Interviewer: What surface does the binder cover on this target, a bacterial dinitrogenase iron-molybdenum cofactor biosynthesis domain-containing protein?

The target sequence: MKVCIPVQENKGLESIAYNHFGSAPFFLIYDLESEQIKVIENEDLHHAHGMCQPLKALGGEMVDAILVGGIGAGALMKLSNQGIKAYRVANETVLKNIERLKRNELAEFSMNNSCDHHDCGH

The starting 79-residue minibinder: SPVLKRRMREFLVNLPHYLSYIENHDQKAKKTKSKEEKADYLETKKIYQEILTRMIKRSFIQFAEDEEADRAGLLPKNQ

Co-folded model of the target and the binder:
Amino acid sequence: MKVCIPVQENKGLESIAYNHFGSAPFFLIYDLESEQIKVIENEDLHHAHGMCQPLKALGGEMVDAILVGGIGAGALMKLSNQGIKAYRVANETVLKNIERLKRNELAEFSMNNSCDHHDCGH
Amino acid sequence: SPVLKRRMREFLVNLPHYLSYIENHDQKAKKTKSKEEKADYLETKKIYQEILTRMIKRSFIQFAEDEEADRAGLLPKNQ
Repeated sequence: MKVCIPVQENKGLESIAYNHFGSAPFFLIYDLESEQIKVIENEDLHHAHGMCQPLKALGGEMVDAILVGGIGAGALMKLSNQGIKAYRVANETVLKNIERLKRNELAEFSMNNSCDHHDCGH
Repeated sequence: SPVLKRRMREFLVNLPHYLSYIENHDQKAKKTKSKEEKADYLETKKIYQEILTRMIKRSFIQFAEDEEADRAGLLPKNQ
């Protein structure tokens, strides 16, 4: 299982998980099985593309999940359509968030599709 | 063997990072006055020690398997 963790600074596993996917200067790719880490610099930090493309931002790296503090509904839908899960993390190190993921302690982001009120949009 | 050399380089690249993580948390645990912070630093140090131990074990086992396969002619020569 490979995960992507957006970070502000590259300090390896001691990097702090970042609150925003698209504006992160670095992406850490961590393989839970091999415990190897790869760092991708976000070369397009001014990336107002109109559409978030997670695979393009990752330089073609295939990942199974994103660990991030917050994510917009549009980006979450795009990740879900690509089969990529998103997990909510706290403002703690990559290491600590990976350990929580292994223990199933991270909540998955979801589109709240259970709009039970008449004011839910179509 | 080229496979053995690559795996050794990967190990040697990672080793200093984990040693630094371990030492830094050890020092932070010694400096903090908070019992909660100290316990957290020591737990984190232990996690890094465990990762490093697994990395050593995987590398050692993998070297033995690769050396046996290489001697038997089972590994690609250009890896």

Designer: Two binder helices cover a target loop around Leu13 and Glu14, a strand carrying Glu35 and Gln36, and a helix bearing Leu95 and Lys96. Every structure and binding change here is a computer model's prediction, not a measurement. Each step mutates the baseline, the best design so far.

Interviewer: The first step puts serine in place of Asp40, asparagine in place of Ile47 and histidine in place of Arg58. What happens?

Designer: It is predicted to impair binding severely, and no reliable pose emerges. Asp40 and Arg58 originally form salt bridges with target Lys96 and Glu35, while Ile47 rests on target Leu95 and Glu99. Losing charge or packing could be responsible.

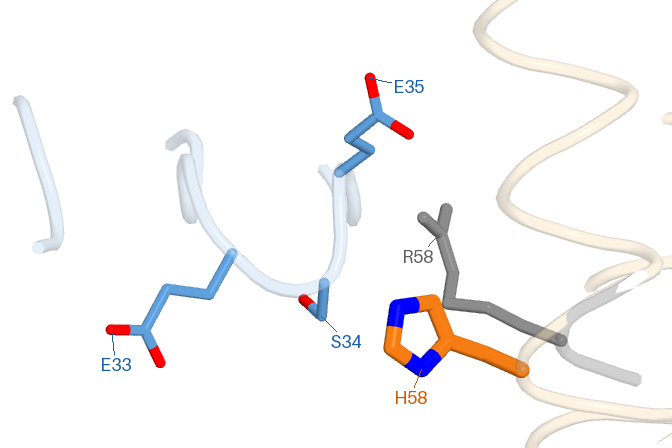
Histidine in place of Arg58, overlaid on the baseline pose near target Ser34 and Glu35, with old side chains gray, new ones orange and target residues blue. Dashes in these pictures mark polar contacts in a single prediction; a bond that most other predictions lack is treated as absent in the text.

Interviewer: What about tyrosine in place of His17, lysine in place of Arg58 and leucine in place of Phe60?

Designer: This is expected to enhance affinity, and becomes the baseline. In the first helix, Tyr17 lies against target Gly12 and Ile37, where histidine had no steady contact. Lys58 keeps the bridge to target Glu35 and shifts its backbone hydrogen bond from target Ser34 to Glu33. Position 60 stays off the interface. The added packing may help, but no mutation is isolated.

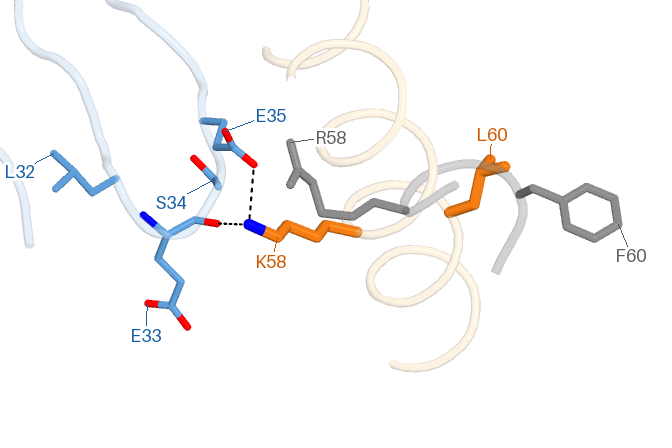
Lysine in place of Arg58 and leucine in place of Phe60, with target Glu33, Ser34 and Glu35.

Interviewer: And aspartate in place of Glu50?

Designer: Predicted binding is essentially unchanged, so the baseline stays. Neither acid in this second-helix position steadily touches the target.

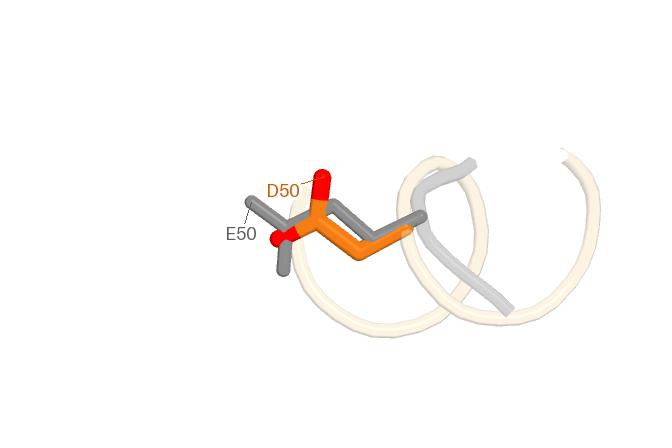
Aspartate in place of Glu50, with no target residue close enough to draw.

Interviewer: Next come glutamine in place of Phe11, leucine in place of Tyr18 and glutamine in place of Arg54.

Designer: That is expected to be a far weaker binder, with no dependable placement. Phe11 only grazes the target, so likelier causes are losing Tyr18's hydrogen bond to the target's Glu35 backbone and Arg54's salt bridge to its side chain.

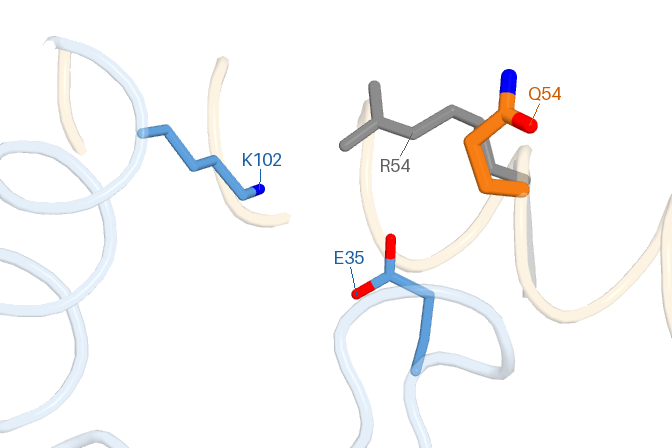
Glutamine in place of Arg54, near target Glu35 and Lys102.

Interviewer: How does histidine in place of Tyr18 fare alone?

Designer: It is predicted to bind more weakly. Tyrosine leans on target Leu13 while bonding to the Glu35 backbone. Histidine hardly reaches either, probably because it is shorter.

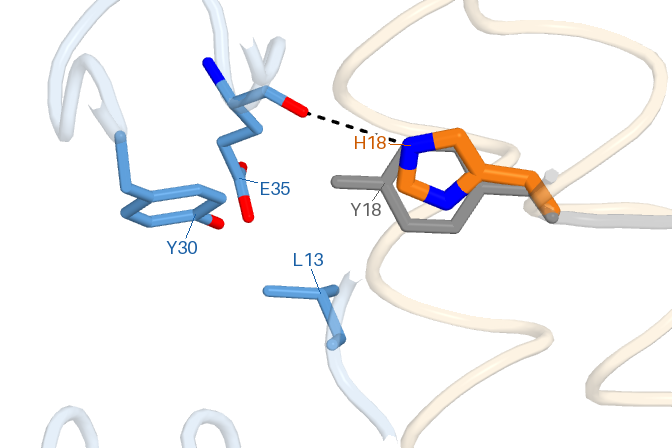
Histidine in place of Tyr18, near target Leu13, Tyr30 and Glu35.

Interviewer: Take phenylalanine in place of Tyr21, isoleucine in place of Tyr48 and tyrosine in place of Ile51.

Designer: Together they are expected to reduce affinity sharply, leaving the pose uncertain. In the baseline, both tyrosines pack against the target loop and hydrogen-bond to it, and their replacements lack hydroxyls. A bulky ring at 51 might also crowd target Glu35.

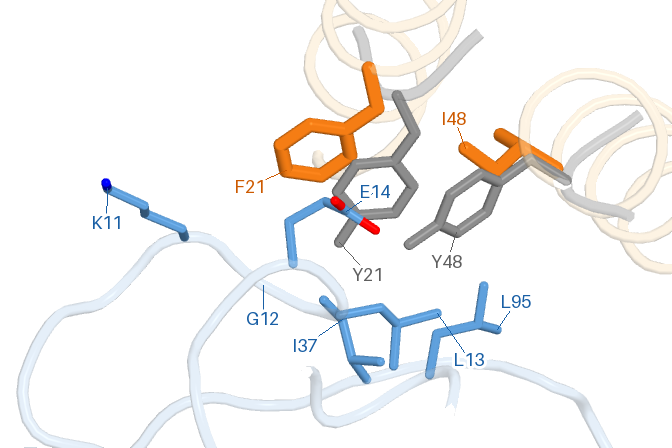
Phenylalanine in place of Tyr21 and isoleucine in place of Tyr48, overlaid on the baseline pose near target Leu13, Glu14 and Leu95.

Interviewer: What of histidine in place of Tyr17, tryptophan in place of Tyr21 and arginine in place of Tyr48?

Designer: This step is predicted to impair binding greatly, with no trustworthy pose. All three tyrosines cover the target loop, and arginine may be a poor match for the target's nonpolar Leu13 and Leu95, which Tyr48 spans.

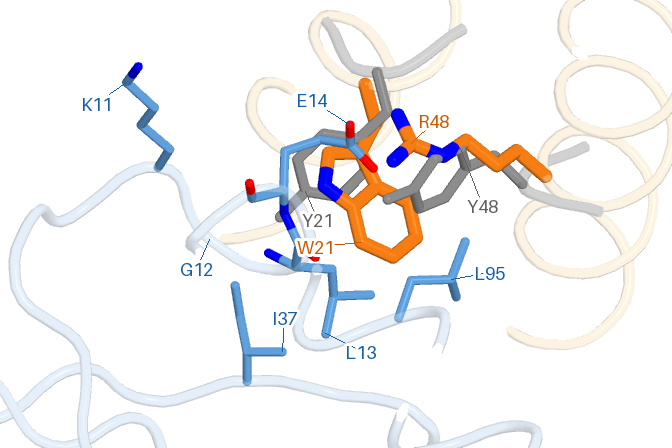
Tryptophan in place of Tyr21 and arginine in place of Tyr48, overlaid on the baseline pose near target Leu13, Glu14 and Leu95.

Interviewer: And glutamine in place of Glu10, histidine in place of Tyr21 and histidine in place of Arg54?

Designer: The variant is predicted to bind much more weakly. Position 10 still just brushes target Gln36. His21 touches target Glu14 but gives up tyrosine's contacts with Gly12 and Leu13. His54 hydrogen-bonds to target Glu35 instead of forming a salt bridge, and Lys58 loses its bridge too, so weaker charge pairing may contribute.

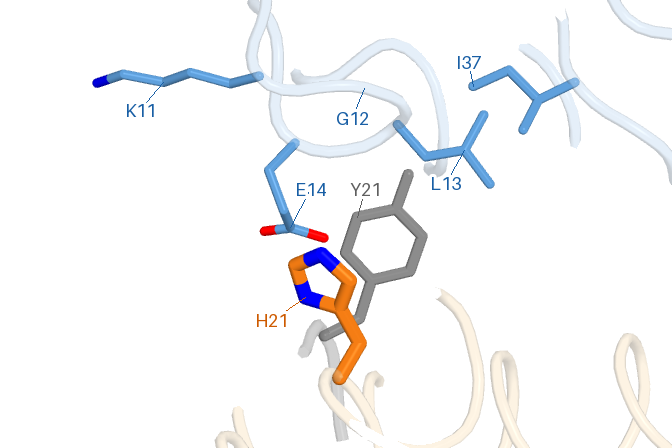
Histidine in place of Tyr21, near target Gly12, Leu13 and Glu14.

Interviewer: Now leucine in place of Phe11, aspartate in place of Tyr21 and lysine in place of Tyr48?

Designer: Affinity is expected to fall steeply, and the model finds no convincing arrangement. Aspartate could repel target Glu14, while lysine removes the ring covering the target's leucines.

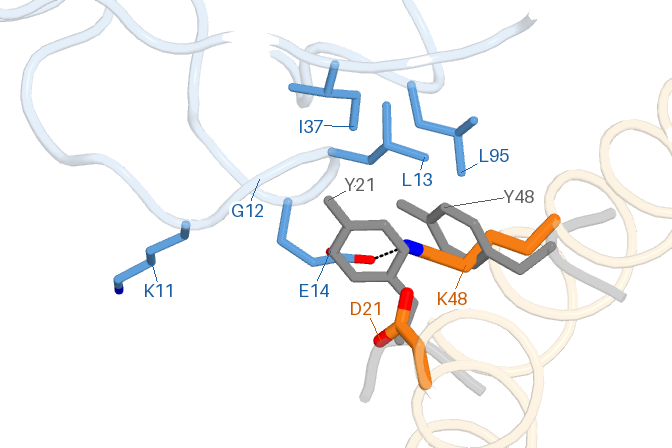
Lysine in place of Tyr48 and aspartate in place of Tyr21, near target Leu13, Glu14 and Leu95.

Interviewer: Consider alanine in place of Glu10, phenylalanine in place of Tyr18 and isoleucine in place of His25.

Designer: The result is expected to be a much weaker binder, without a settled pose. Phenylalanine lacks the hydroxyl Tyr18 offers the target's Glu35 backbone, and isoleucine puts a greasy group where His25 meets target Glu14. Either could matter.

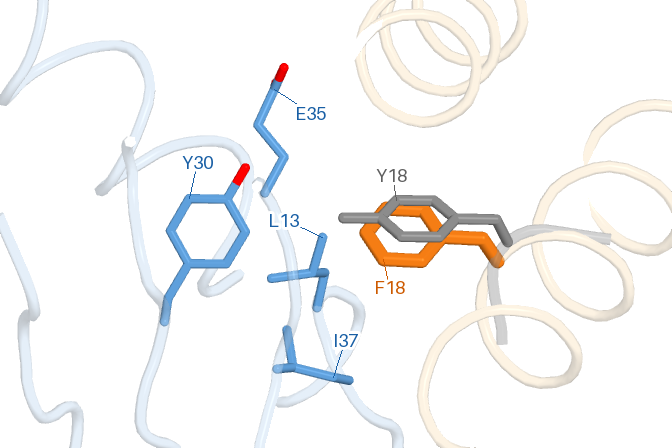
Phenylalanine in place of Tyr18, overlaid on the baseline pose near target Leu13 and Glu35.

Interviewer: What follows from leucine in place of Phe11, phenylalanine in place of Tyr48 and asparagine in place of Met55?

Designer: They are predicted to impair binding badly, and the placement is unreliable. Phenylalanine cannot make Tyr48's hydrogen bond to target Glu14, but Met55, which lies on target Glu35 and Gln36, changes too, so the hydroxyl's role remains unproven.

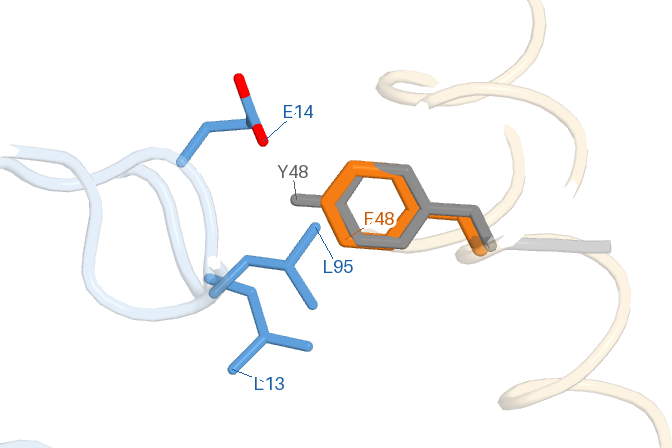
Phenylalanine in place of Tyr48, overlaid on the baseline pose near target Leu13, Glu14 and Leu95.

Interviewer: And arginine in place of Tyr21?

Designer: This one is predicted to bind more tightly, and becomes the baseline. Arginine trades tyrosine's loop packing for a salt bridge with target Glu14, while Tyr17 takes over the hydrogen bond to the target's Leu13 backbone. Complementing the acid appears more valuable here than a ring.

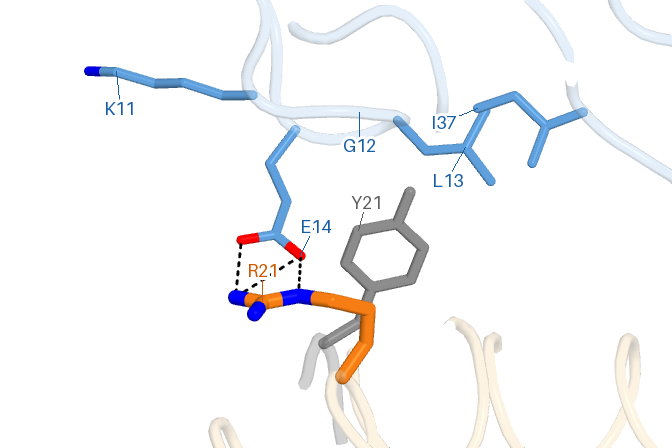
Arginine in place of Tyr21, near target Leu13 and Glu14.

Interviewer: Then lysine in place of Met8, alanine in place of Pro16 and asparagine in place of His25?

Designer: The combination is predicted to improve binding, and is carried forward. Positions 8 and 16 make no steady target contact, and Asn25 touches target Glu14 less than histidine does. Binder Glu43 gains a bridge to target Lys96. Removing proline may steady the first helix, but the mutated residues' contacts don't explain the gain.

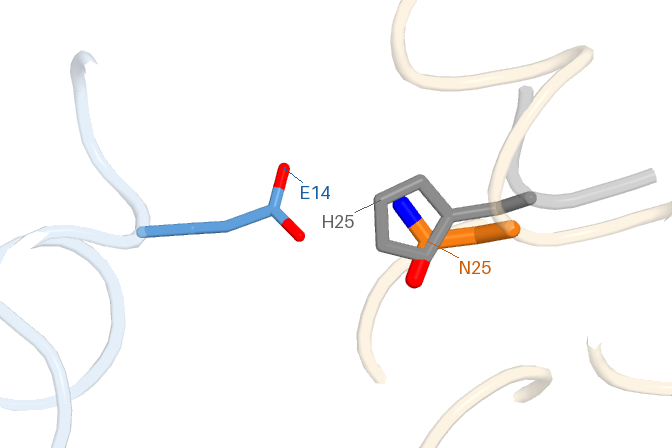
Asparagine in place of His25, beside target Glu14.

Interviewer: How about serine in place of Asn14, tyrosine in place of Ile51 and histidine in place of Met55?

Designer: That is expected to reduce affinity greatly, with no credible pose. Serine may be too short for Asn14's hydrogen bond to the target's Ile37 backbone, and rings may fit poorly where Ile51 and Met55 meet target Glu35 and Gln36.

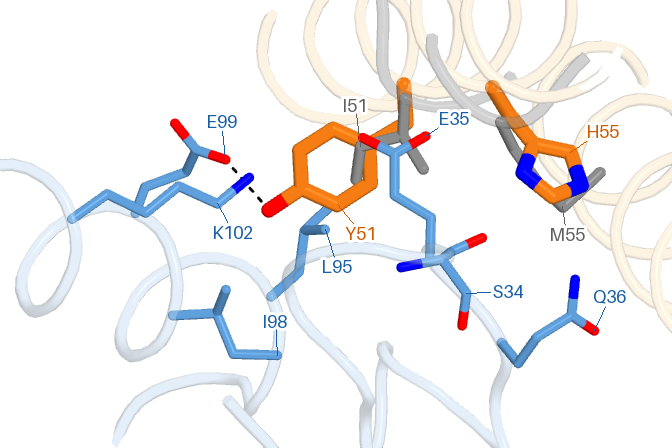
Tyrosine in place of Ile51 and histidine in place of Met55, near target Glu35, Gln36 and Leu95.

Interviewer: And leucine in place of Ile47?

Designer: Expected affinity stays about level, so isoleucine remains. Both pack against target Leu95 and Glu99, suggesting that either nonpolar shape serves.

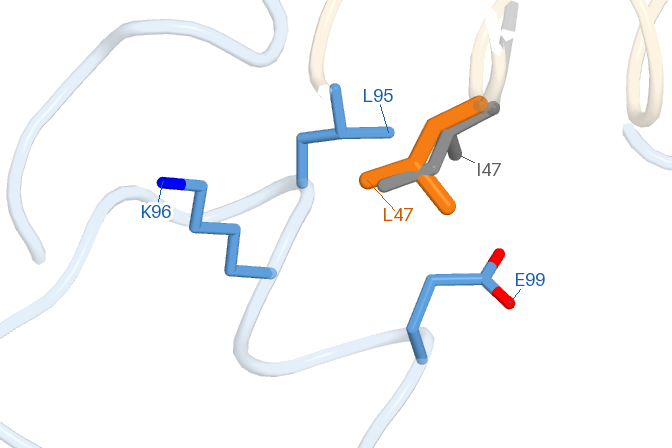
Leucine in place of Ile47, near target Leu95, Lys96 and Glu99.

Interviewer: What about glycine in place of Glu10, phenylalanine in place of Tyr17 and histidine in place of Tyr48?

Designer: This is predicted to bind far more weakly. Position 10 remains marginal. Phe17 still packs on the target loop but loses the bond to its Leu13 backbone. His48 touches target Glu14 without tyrosine's hydrogen bond or its leucine contacts. The bridges to target Lys96 also vanish, so the blame may be shared.

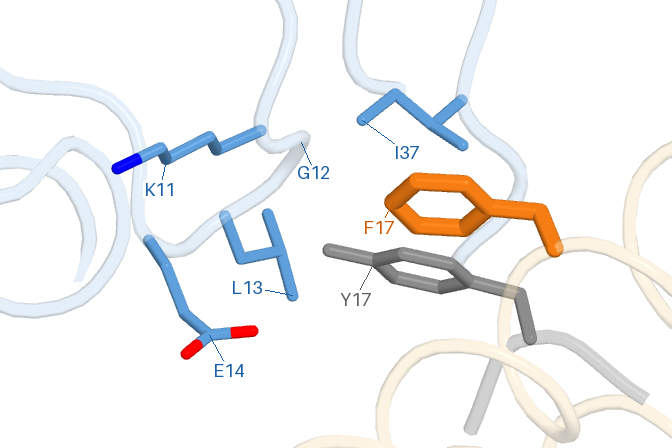
Phenylalanine in place of Tyr17, near target Gly12, Leu13 and Ile37.

Interviewer: And histidine in place of Arg54 by itself?

Designer: It is expected to be a weaker binder. The salt bridge with target Glu35 becomes a hydrogen bond, and Lys58 lets go of target Glu33. Arginine's charge seems worthwhile despite the target's positive Lys102 nearby.

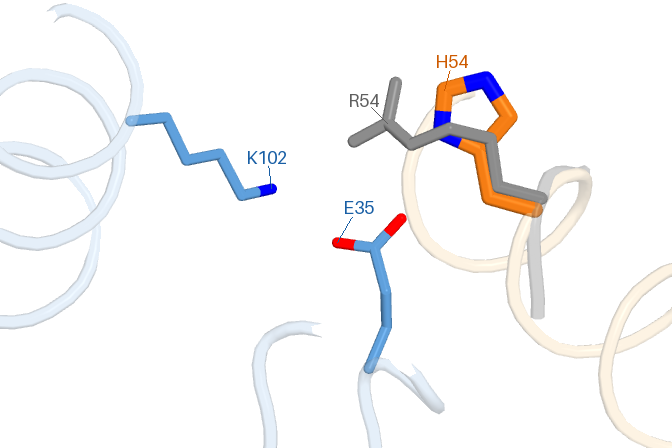
Histidine in place of Arg54, near target Glu35 and Lys102.

Interviewer: Which design comes out best?

Designer: The one carrying Lys8, Ala16, Tyr17, Arg21, Asn25, Lys58 and Leu60. It is predicted to bind far more tightly than the start, with a confidently modelled interface.

Its sequence: SPVLKRRKREFLVNLAYYLSRIENNDQKAKKTKSKEEKADYLETKKIYQEILTRMIKKSLIQFAEDEEADRAGLLPKNQ

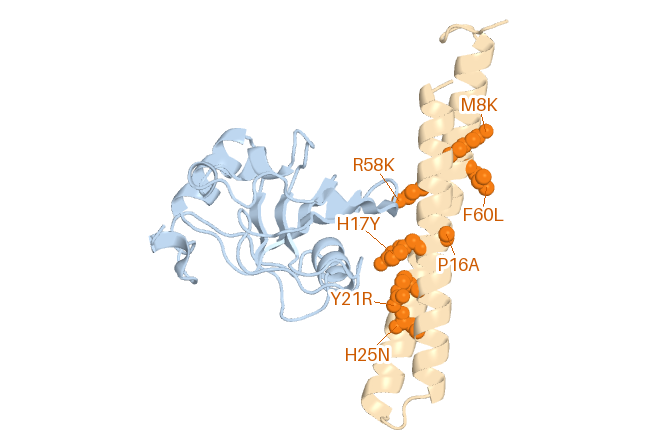
The final complex, target pale blue and binder pale orange, with side chains that differ from the start as orange spheres.

Interviewer: So what does this target want from a binder?

Designer: The predictions favor tyrosines at binder positions 17, 18 and 48, packing around target Leu13 while hydrogen-bonding to the backbone or Glu14. They favor positive residues facing the target's acids: Arg21 at Glu14, and Arg54 and Lys58 at Glu35. In the best model, binder Asp40 and Glu43 pair with target Lys96, Asn14 bonds to the target strand, and Ile51 and Met55 pack against it. Position 47 accepts isoleucine or leucine.

They disfavor histidine at 18 or 54. More tentatively, since these mutations come in groups, avoid replacing Tyr48, stripping the tyrosine hydroxyls, placing an acid at 21 or putting rings at 51 and 55.